# A nanobody against a CobW C-terminal domain-containing protein

Target, a CobW C-terminal domain-containing protein from Paracoccus methylarcula (possibly a single domain of it): MPVPARGHVPTPAPHGQFASLLLTPDGLVDAEGLAQALAGDPDITRAKGFVPTRTGLALLHVVGHRNSVEAATGDHPVGVVCIGLKGRLDPARLNRAMSDAEAAVRPVS

Starting binder, a 114-residue nanobody (VHH): QVQLVESGGGLVQAEGSLRLSCLVSGDISGGIYMGWYRQAPGKQREFVARIDNYGQIYYADSVRGRFTISKDNSKKTLYLQMGSLQPEDTAVYYCRLIRNEIYWGQGTQVTVSS

Modelled complex:
């Protein structure tokens, strides 16, 4: 189950054997790259959320090794909730995955 | 074309308050993120606060509880209400908008004297 973004109504906490971590981007995100990195992370069971991209807000969805990225419809809170086994989610590694996806976005000028 | 112009900076004593404004000229439609960043001399630019199009707000830990970000879409203006200011808050404050590109303002100086 996703963990809510800050400042909004909280969603229920994950089941007792699972934990969640919210990744919040600072800037534009390579959503496809991030989805692939999270889908390849053995400690991630699921991830879902919305990130800004060069073509607008995108919905990122990861289940196991599968991933998808599609254009978002409507306004949604920015952030990606990652779910995994309790004790297995490493915030430093996951935040680095987000930072890497941000760095992969080339500037448009 | 989008342009961002910050105002409201200045000199203030510690524990004082300031309100920064960021006027967005041009087409603001499709803005995903708006936010404030700051840069003290000799330091990297750092995140202060962000608000997304849904209205979700994020703050840096160092300003949580003291600063409030808000926007008024009808006035095309982003605000940063800064309270309980400390000398460590001294910096140039920049407004930022994200759409298909990242747009920055030119900055407004905030100086907090002891």
């Amino acid at each position: 189950m996703p963990v809510p973004a800050r400042g909004h109504v909280p969603t229920p906490a994950p089941h007792g054997q699972f934990a969640s971590l919210l990744l919040t981007p600072d800037g534009l995100v390579d959503a496809e790259g991030l989805a692939q990195a999270l889908a390849g992370d053995p400690d991630i069971t699921r991830a879902k959320g919305f990130v800004p991209t060069r073509t607008g807000l995108a919905l990122l969805h990861v289940v196991g090794h599968r991933n998808s990225v599609e254009a978002a419809t409507g306004d949604h809170p920015v952030g990606v909730v990652c779910i995994g086994l309790k004790g297995r989610l490493d915030p430093a590694r996951l935040n680095r995955a987000m930072s890497d996806a941000e760095a992969a976005v080339r500037p448009v000028s | 074309q989008v342009q961002l112009v910050e105002s409201g900076g200045g000199l203030v004593q510690a524990e004082g308050s300031l309100r920064l404004s960021c006027l967005v000229s041009g087409d603001i439609s499709g803005g995903i993120y708006m936010g404030w960043y700051r840069q003290a001399p000799g330091k990297q630019r750092e995140f202060v606060a962000r608000i997304d199009n849904y209205g979700q707000i994020y703050y840096a830990d160092s300003v949580r509880g003291r600063f409030t970000i808000s926007k008024d879409n009808s006035k095309k203006t982003l605000y940063l209400q800064m309270g309980s200011l400390q000398p460590e808050d001294t910096a140039v404050y920049y407004c930022r908008l994200i759409r298909n590109e990242i747009y920055w303002g030119q900055g407004t100086q905030v100086t907090v004297s002891s």

The site is made mostly of target loops, including Thr24 to Leu28 and Asp75 to Val78, along with the strand residues Pro52 and Leu57. It offers nonpolar side chains, exposed backbone and an acidic group at Asp26. The nanobody meets it with all three CDRs and the framework residue Tyr37. Numbering runs sequentially along each chain and follows no antibody scheme.

Binding has not been measured, and every structure and outcome here comes from a predictive model. Each design mutates the current lead, the best sequence up to that point, and is compared with it.

## 1. Positions 33, 54 and 55

The first design combines Tyr33→Phe, Tyr54→Trp and Gly55→Ile. In CDR1, Tyr33 hydrogen-bonds to the backbone of target Pro25 and packs against Pro25, Pro52 and Val78. In CDR2, Tyr54 lies against target Asp75, His76 and Pro77, while Gly55 has no consistent contact.

With these mutations, the binder is predicted to bind far less avidly, and the starting sequence remains the lead. The model finds no reliable pose. The lost hydroxyl, the larger ring or a stiffer CDR2 could each be responsible.

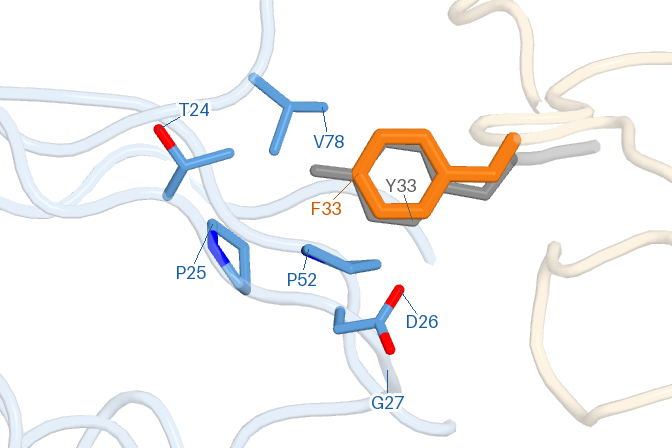
Tyr33→Phe near target Pro25, Asp26, Pro52 and Val78, with the old side chain in gray, the new one in orange and target residues in blue. These views use one predicted model apiece and draw its polar contacts as dashes; some don't hold up in repeat predictions, and the text doesn't count them.

## 2. Positions 54, 56 and 100

The mutations are Tyr54→Phe, Gln56→Asp and Asn100→Arg. Tyr54 covers target Asp75 to Pro77, and Gln56 packs on Pro77 and hydrogen-bonds to the Val78 backbone. In CDR3, Asn100 only grazes target Leu28 and Arg54.

Predicted binding is sharply diminished, and the design is dropped. No dependable complex emerges. Aspartate is shorter than glutamine and cannot normally donate a hydrogen bond, which makes it one suspect among the three.

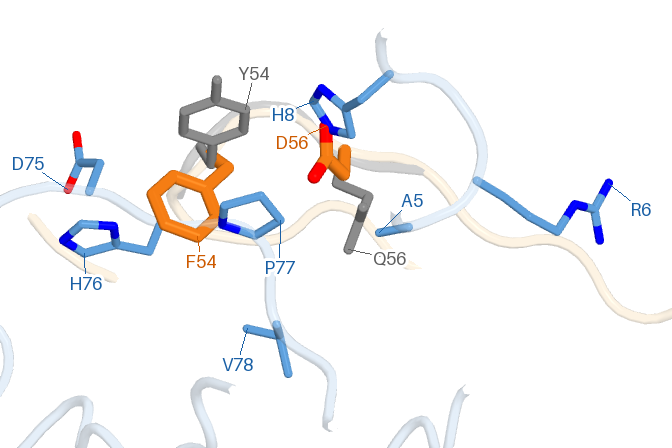
Tyr54→Phe and Gln56→Asp, overlaid on the lead's pose, near target Asp75, His76, Pro77 and Val78.

## 3. Position 56

Gln56→Asn shortens by one methylene the side chain that touches target Pro77 and bonds to the Val78 backbone.

In the prediction, this renders the binder far less potent, so glutamine stays. The pose again becomes uncertain. Because the amide is retained, the likely problem is reach: asparagine may be unable to place it against the target backbone.

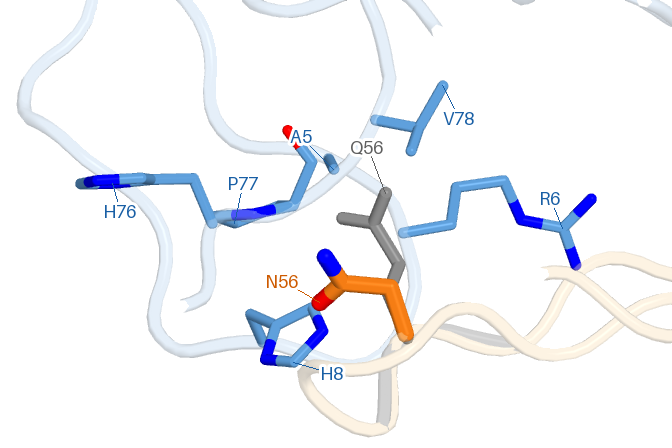
Gln56→Asn, overlaid on the lead's pose, beside target His76, Pro77 and Val78.

## 4. Positions 58 and 98

This design pairs Tyr58→Leu in CDR2 with Ile98→Thr in CDR3. Tyr58 packs on target Thr24 and hydrogen-bonds to the Val78 backbone, and Ile98 rests on target Gly27 and Leu28.

Our model suggests that the pair enhances recognition, and it becomes the current lead. Leu58 only brushes Thr24, Thr98 keeps the Leu28 contact, and binder Tyr33 stops packing on Pro25. These reduced contacts do not explain the gain, and neither mutation can be credited alone.

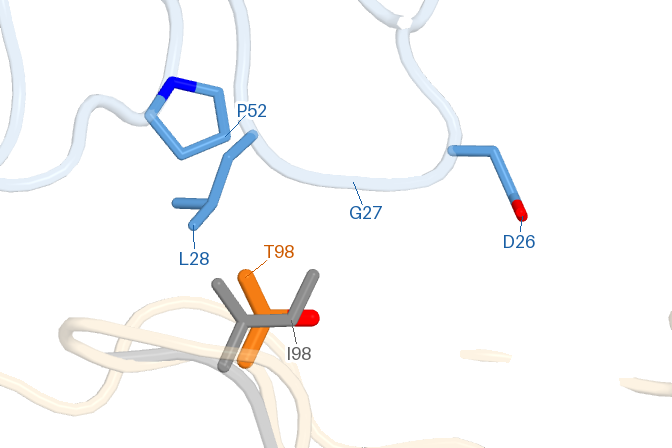
Ile98→Thr near target Asp26, Gly27, Leu28 and Pro52.

## 5. Positions 52, 99 and 101

Next come Asp52→Tyr, Arg99→Tyr and Glu101→Val. Binder Asp52 packs on target Val78 and hydrogen-bonds to its backbone. Arg99 lightly touches target Leu28 and Thr53, and Glu101 is similarly loose against Leu28 and Val108.

The forecast is that these mutations greatly weaken binding, and none is kept. The model cannot settle on a pose. Asp52 has the most to lose, since a bulky ring is unlikely to reproduce its backbone bond, but it is not tested separately.

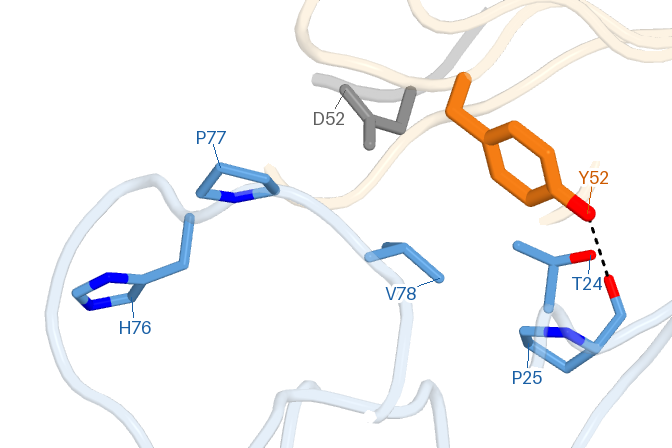
Asp52→Tyr near target Thr24, Pro25, His76, Pro77 and Val78.

## 6. Positions 54, 56 and 98

Tyr54→Val and Gln56→Met are joined by Thr98→Tyr. In the current lead, Tyr54 packs on target His76 and Pro77, Gln56 holds Pro77 and the Val78 backbone, and Thr98 touches Leu28.

So mutated, the binder is expected to bind far less avidly, and the lead stands. No convincing pose is found. Methionine has roughly glutamine's length but lacks its amide, while the loss of one ring and the addition of another may also spoil the fit.

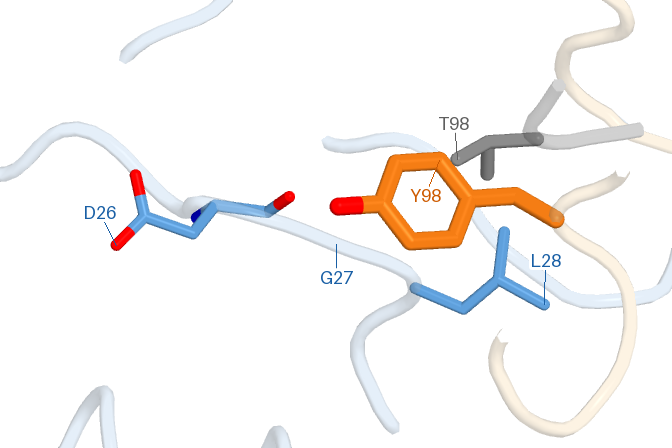
Thr98→Tyr beside target Asp26, Gly27 and Leu28.

## 7. Positions 31 and 32

Gly31→Ala and Ile32→Gln both fall in CDR1. Gly31 makes no lasting contact, whereas Ile32 packs against target Pro52, Gly56 and Leu57.

Modelled binding is strongly diminished, and the pair is set aside. There is no trustworthy pose to inspect. In this sequence, trading nonpolar packing for an amide while restricting the neighbouring backbone may unsettle the loop.

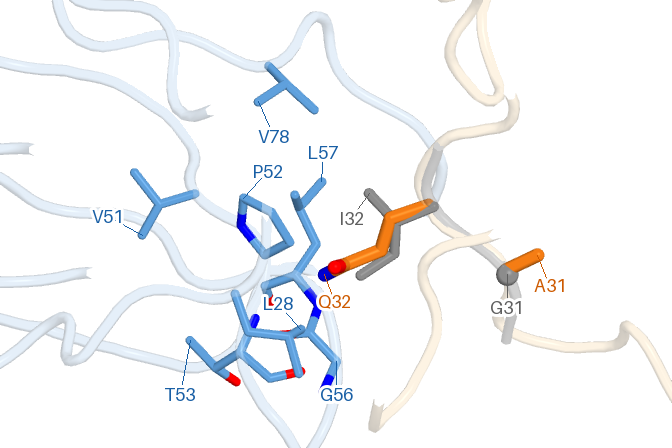
Ile32→Gln and Gly31→Ala, overlaid on the lead's pose, near target Pro52, Thr53, Gly56 and Leu57.

## 8. Position 33

Tyr33→Leu replaces a ring that, in the current lead, hydrogen-bonds to the backbone of target Pro25 and packs on Asp26 and Val78.

The mutation is predicted to make the binder far more potent, and this design takes the lead. Leu33 packs on target Pro52 and Val78. Binder Tyr54 regains contact with Asp75, while binder Arg50 loses its salt bridge to Asp26. A compact hydrocarbon probably fits between the proline and valine better than a ring does, enough to outweigh the polar contacts given up.

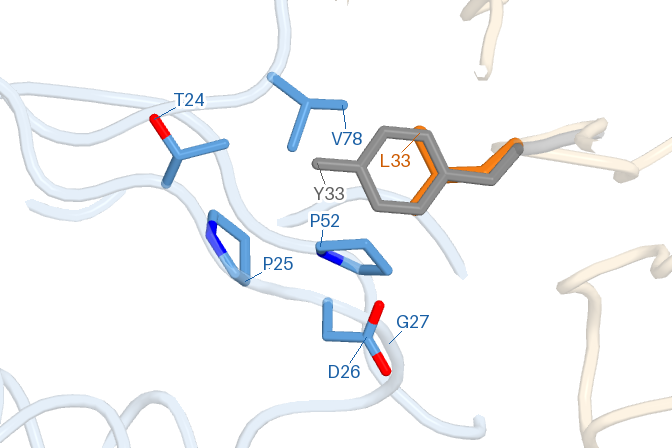
Tyr33→Leu among target Pro25, Asp26, Pro52 and Val78.

## 9. Positions 32 and 56

Ile32→Gln is now paired with Gln56→Asn. Ile32 sits on target Pro52, Gly56 and Leu57, and Gln56 engages Pro77 and the Val78 backbone.

Our model suggests that this severely hinders recognition, so the lead is unchanged. Gln32 finds no steady partner, and Asn56 barely reaches Pro77 and makes no bond to Val78. Binder Thr98 picks up Pro52, but Leu33, Tyr54 and Arg96 lose their packing on target Pro52, Asp75 and Asp26, respectively. Given design 3, the short Asn56 plausibly lets the whole interface slip.

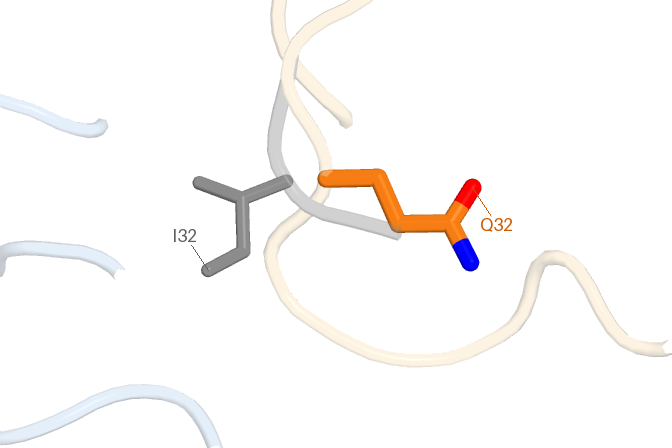
Ile32→Gln, with the lead overlaid on the new pose.

## 10. Positions 32 and 99

Here Ile32→Gln accompanies Arg99→Ser. Ile32 covers target Pro52, Gly56 and Leu57, while Arg99 skims Leu28 and Thr53.

The expectation is that binding stays about the same, and the lead is retained. Gln32 packs on Pro52 and Gly56 and hydrogen-bonds to the backbones of Thr53 and Leu57. Ser99 remains peripheral, and binder Ile102 gains contact with Leu28. The new bonds may roughly repay the cost of burying an amide. Glutamine can evidently fit here, which points further to Asn56 in design 9.

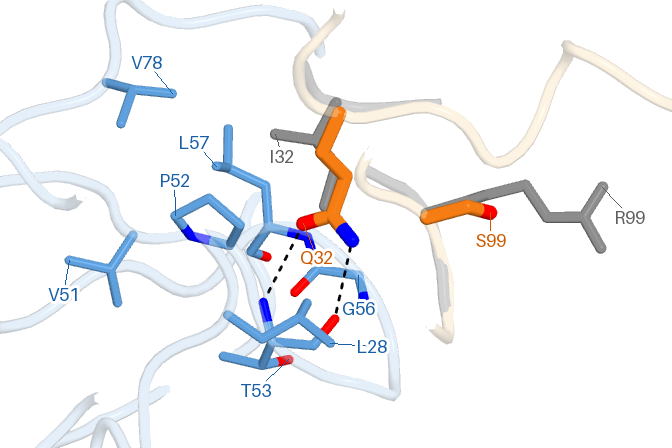
Ile32→Gln and Arg99→Ser near target Leu28, Pro52, Thr53, Gly56 and Leu57.

## 11. Positions 31, 32 and 99

This design carries Gly31→Ala, Ile32→Gln and Arg99→Met. Gly31 has no regular partner, Ile32 packs on target Pro52, Gly56 and Leu57, and Arg99 is at the fringe of Leu28 and Thr53.

With these three, the binder is predicted to bind more avidly, and they pass into the lead. Gln32 repeats the contacts of design 10, Ala31 has no steady contact, and Met99 hardly touches the target. The advantage over design 10 lies with Ala31, Met99 or both, though their contacts do not explain it. The same CDR1 pair fared badly in design 7, alongside Tyr33 and Arg99, so its effect appears to depend on context.

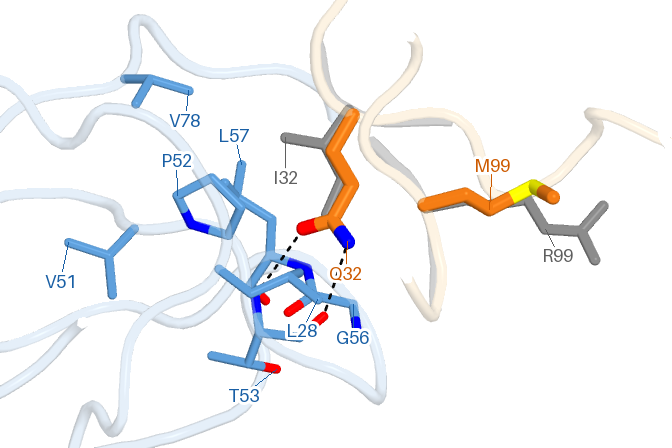
Ile32→Gln and Arg99→Met near target Leu28, Pro52, Thr53, Gly56 and Leu57.

## 12. Positions 33 and 54

The mutations are Leu33→Tyr and Tyr54→Arg. Leu33 lies against target Pro52 and Val78, and Tyr54 against Asp75, His76 and Pro77.

Computed binding is greatly diminished, and both are discarded. The model gives no credible pose. Restoring tyrosine presumably undoes the gain of design 8. Arginine could in principle pair with Asp75, but nothing suggests that it compensates.

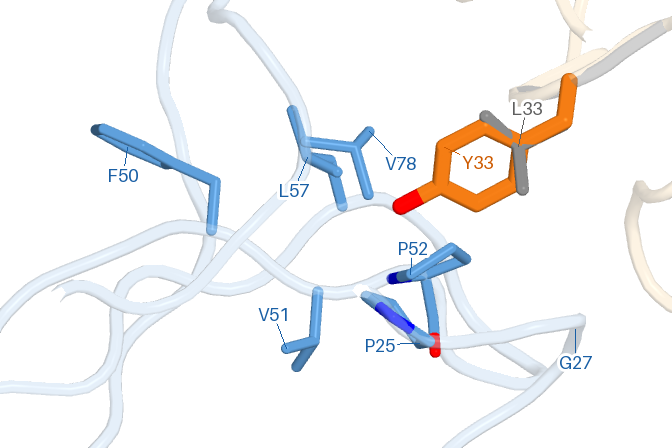
Leu33→Tyr, overlaid on the lead's pose, near target Pro25, Pro52, Leu57 and Val78.

## 13. Position 54

Tyr54→Phe removes the hydroxyl from the ring that rests on target Asp75, His76 and Pro77.

The binder is predicted to be about as potent as the lead, which keeps its tyrosine. Phe54 packs on the same three residues, so the ring seems to do the work. This also makes Phe54 an unlikely cause of the loss in design 2.

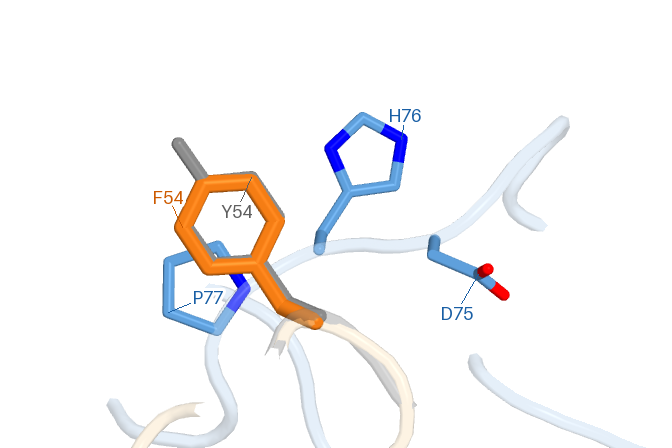
Tyr54→Phe beside target Asp75, His76 and Pro77.

## 14. Positions 33, 96 and 98

This design makes Leu33→Thr, Arg96→Lys and Thr98→Ser. Leu33 packs on target Pro52 and Val78, and Thr98 on Gly27 and Leu28. Arg96, in CDR3, packs on target Asp26, forms a salt bridge with it and hydrogen-bonds to its backbone.

Our model suggests that recognition is badly hindered, and the lead holds. No pose is well supported. Lysine keeps the charge but may not bridge side chain and backbone as arginine does, and the other two mutations remove nonpolar surface. Their shares cannot be separated.

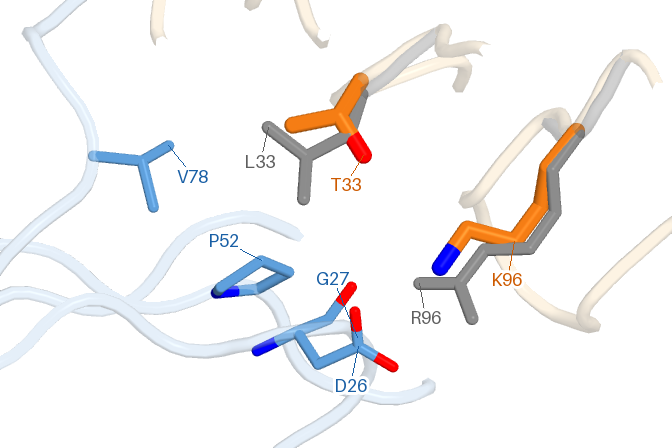
Arg96→Lys and Leu33→Thr, overlaid on the lead's pose, near target Asp26, Gly27, Pro52 and Val78.

## 15. Positions 58 and 100

Leu58→Asn comes with Asn100→Arg. In the current lead, Leu58 packs on target Thr24, and Asn100 makes a backbone hydrogen bond to target Arg54.

The prediction leaves binding essentially unchanged, so neither is adopted. Asn58 only grazes Thr24, while Arg100 keeps the backbone bond and adds packing on Arg54. Binder Arg50 recovers its salt bridge to Asp26, but Tyr54 loses Asp75 and Thr98 loses Gly27. Small gains and losses may cancel.

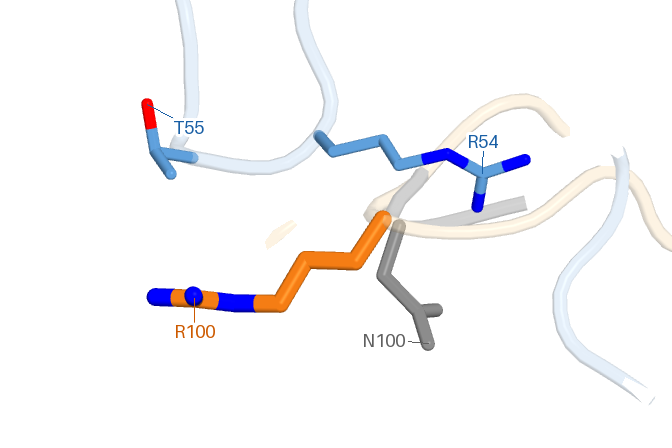
Asn100→Arg beside target Arg54 and Thr55.

## 16. Positions 32, 56 and 100

The mutations are Gln32→Thr, Gln56→Gly and Asn100→Asp. Gln32 packs on target Pro52 and Gly56 and bonds to the Thr53 and Leu57 backbones. Binder Gln56 holds Pro77 and the Val78 backbone, and Asn100 has its backbone bond to Arg54.

With this set, the binder is expected to bind less avidly, and the lead is kept. Thr32 packs on Pro52, Gly56 and Leu57 without the hydrogen bonds, binder Gly56 has no steady contact, and Asp100 preserves the bond to Arg54. Losing both glutamines' backbone bonds is the likeliest cause.

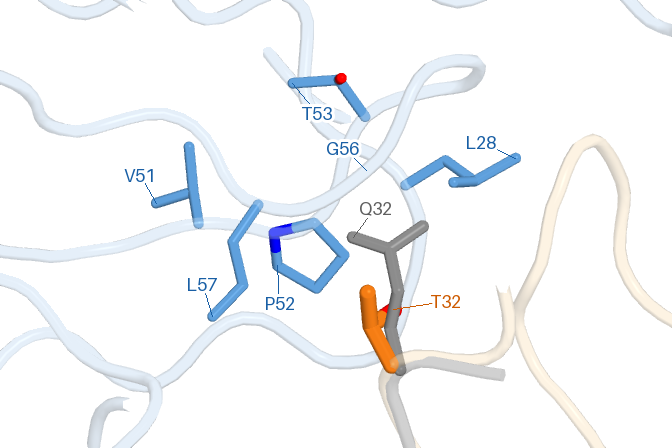
Gln32→Thr near target Pro52, Thr53, Gly56 and Leu57.

## What this target wants from a binder

The best sequence is design 11: QVQLVESGGGLVQAEGSLRLSCLVSGDISGAQLMGWYRQAPGKQREFVARIDNYGQILYADSVRGRFTISKDNSKKTLYLQMGSLQPEDTAVYYCRLTMNEIYWGQGTQVTVSS

It carries Gly31→Ala, Ile32→Gln, Tyr33→Leu, Tyr58→Leu, Ile98→Thr and Arg99→Met. Its interface is modelled with confidence, and its predicted binding is far better than that of the start.

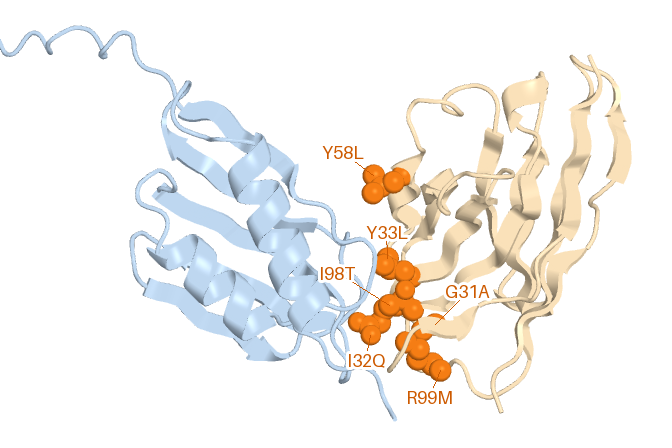
The whole final complex, with the target in pale blue, the binder in pale orange and side chains that differ from the start as orange spheres.

The predictions favor leucine at binder position 33, against target Pro52 and Val78, and this is the only gain traced to a single mutation. They also favor glutamine at 56, apparently for an amide that can reach the Val78 backbone. Every design that replaces it fares worse. At 54, tyrosine or phenylalanine serves to cover target Asp75 to Pro77. At 32, glutamine can bond to the Thr53 and Leu57 backbones, although its benefit appears only together with Ala31 and Met99.

The preferred model also keeps binder Asp52 on target Val78, Arg50 on the Pro25 backbone, and Tyr37 and Arg96 on Asp26, though none is tested alone. Thr98 and Ile102 cover target Leu28. Positions 58, 99 and 100 look more tolerant of varied side chains.

The clearest things to avoid, by these predictions, are shortening Gln56 and returning to tyrosine at 33. Bulky rings at 52 or 98, lysine at 96, and valine, arginine or tryptophan at 54 are suspect, but they occur only in combination with other mutations.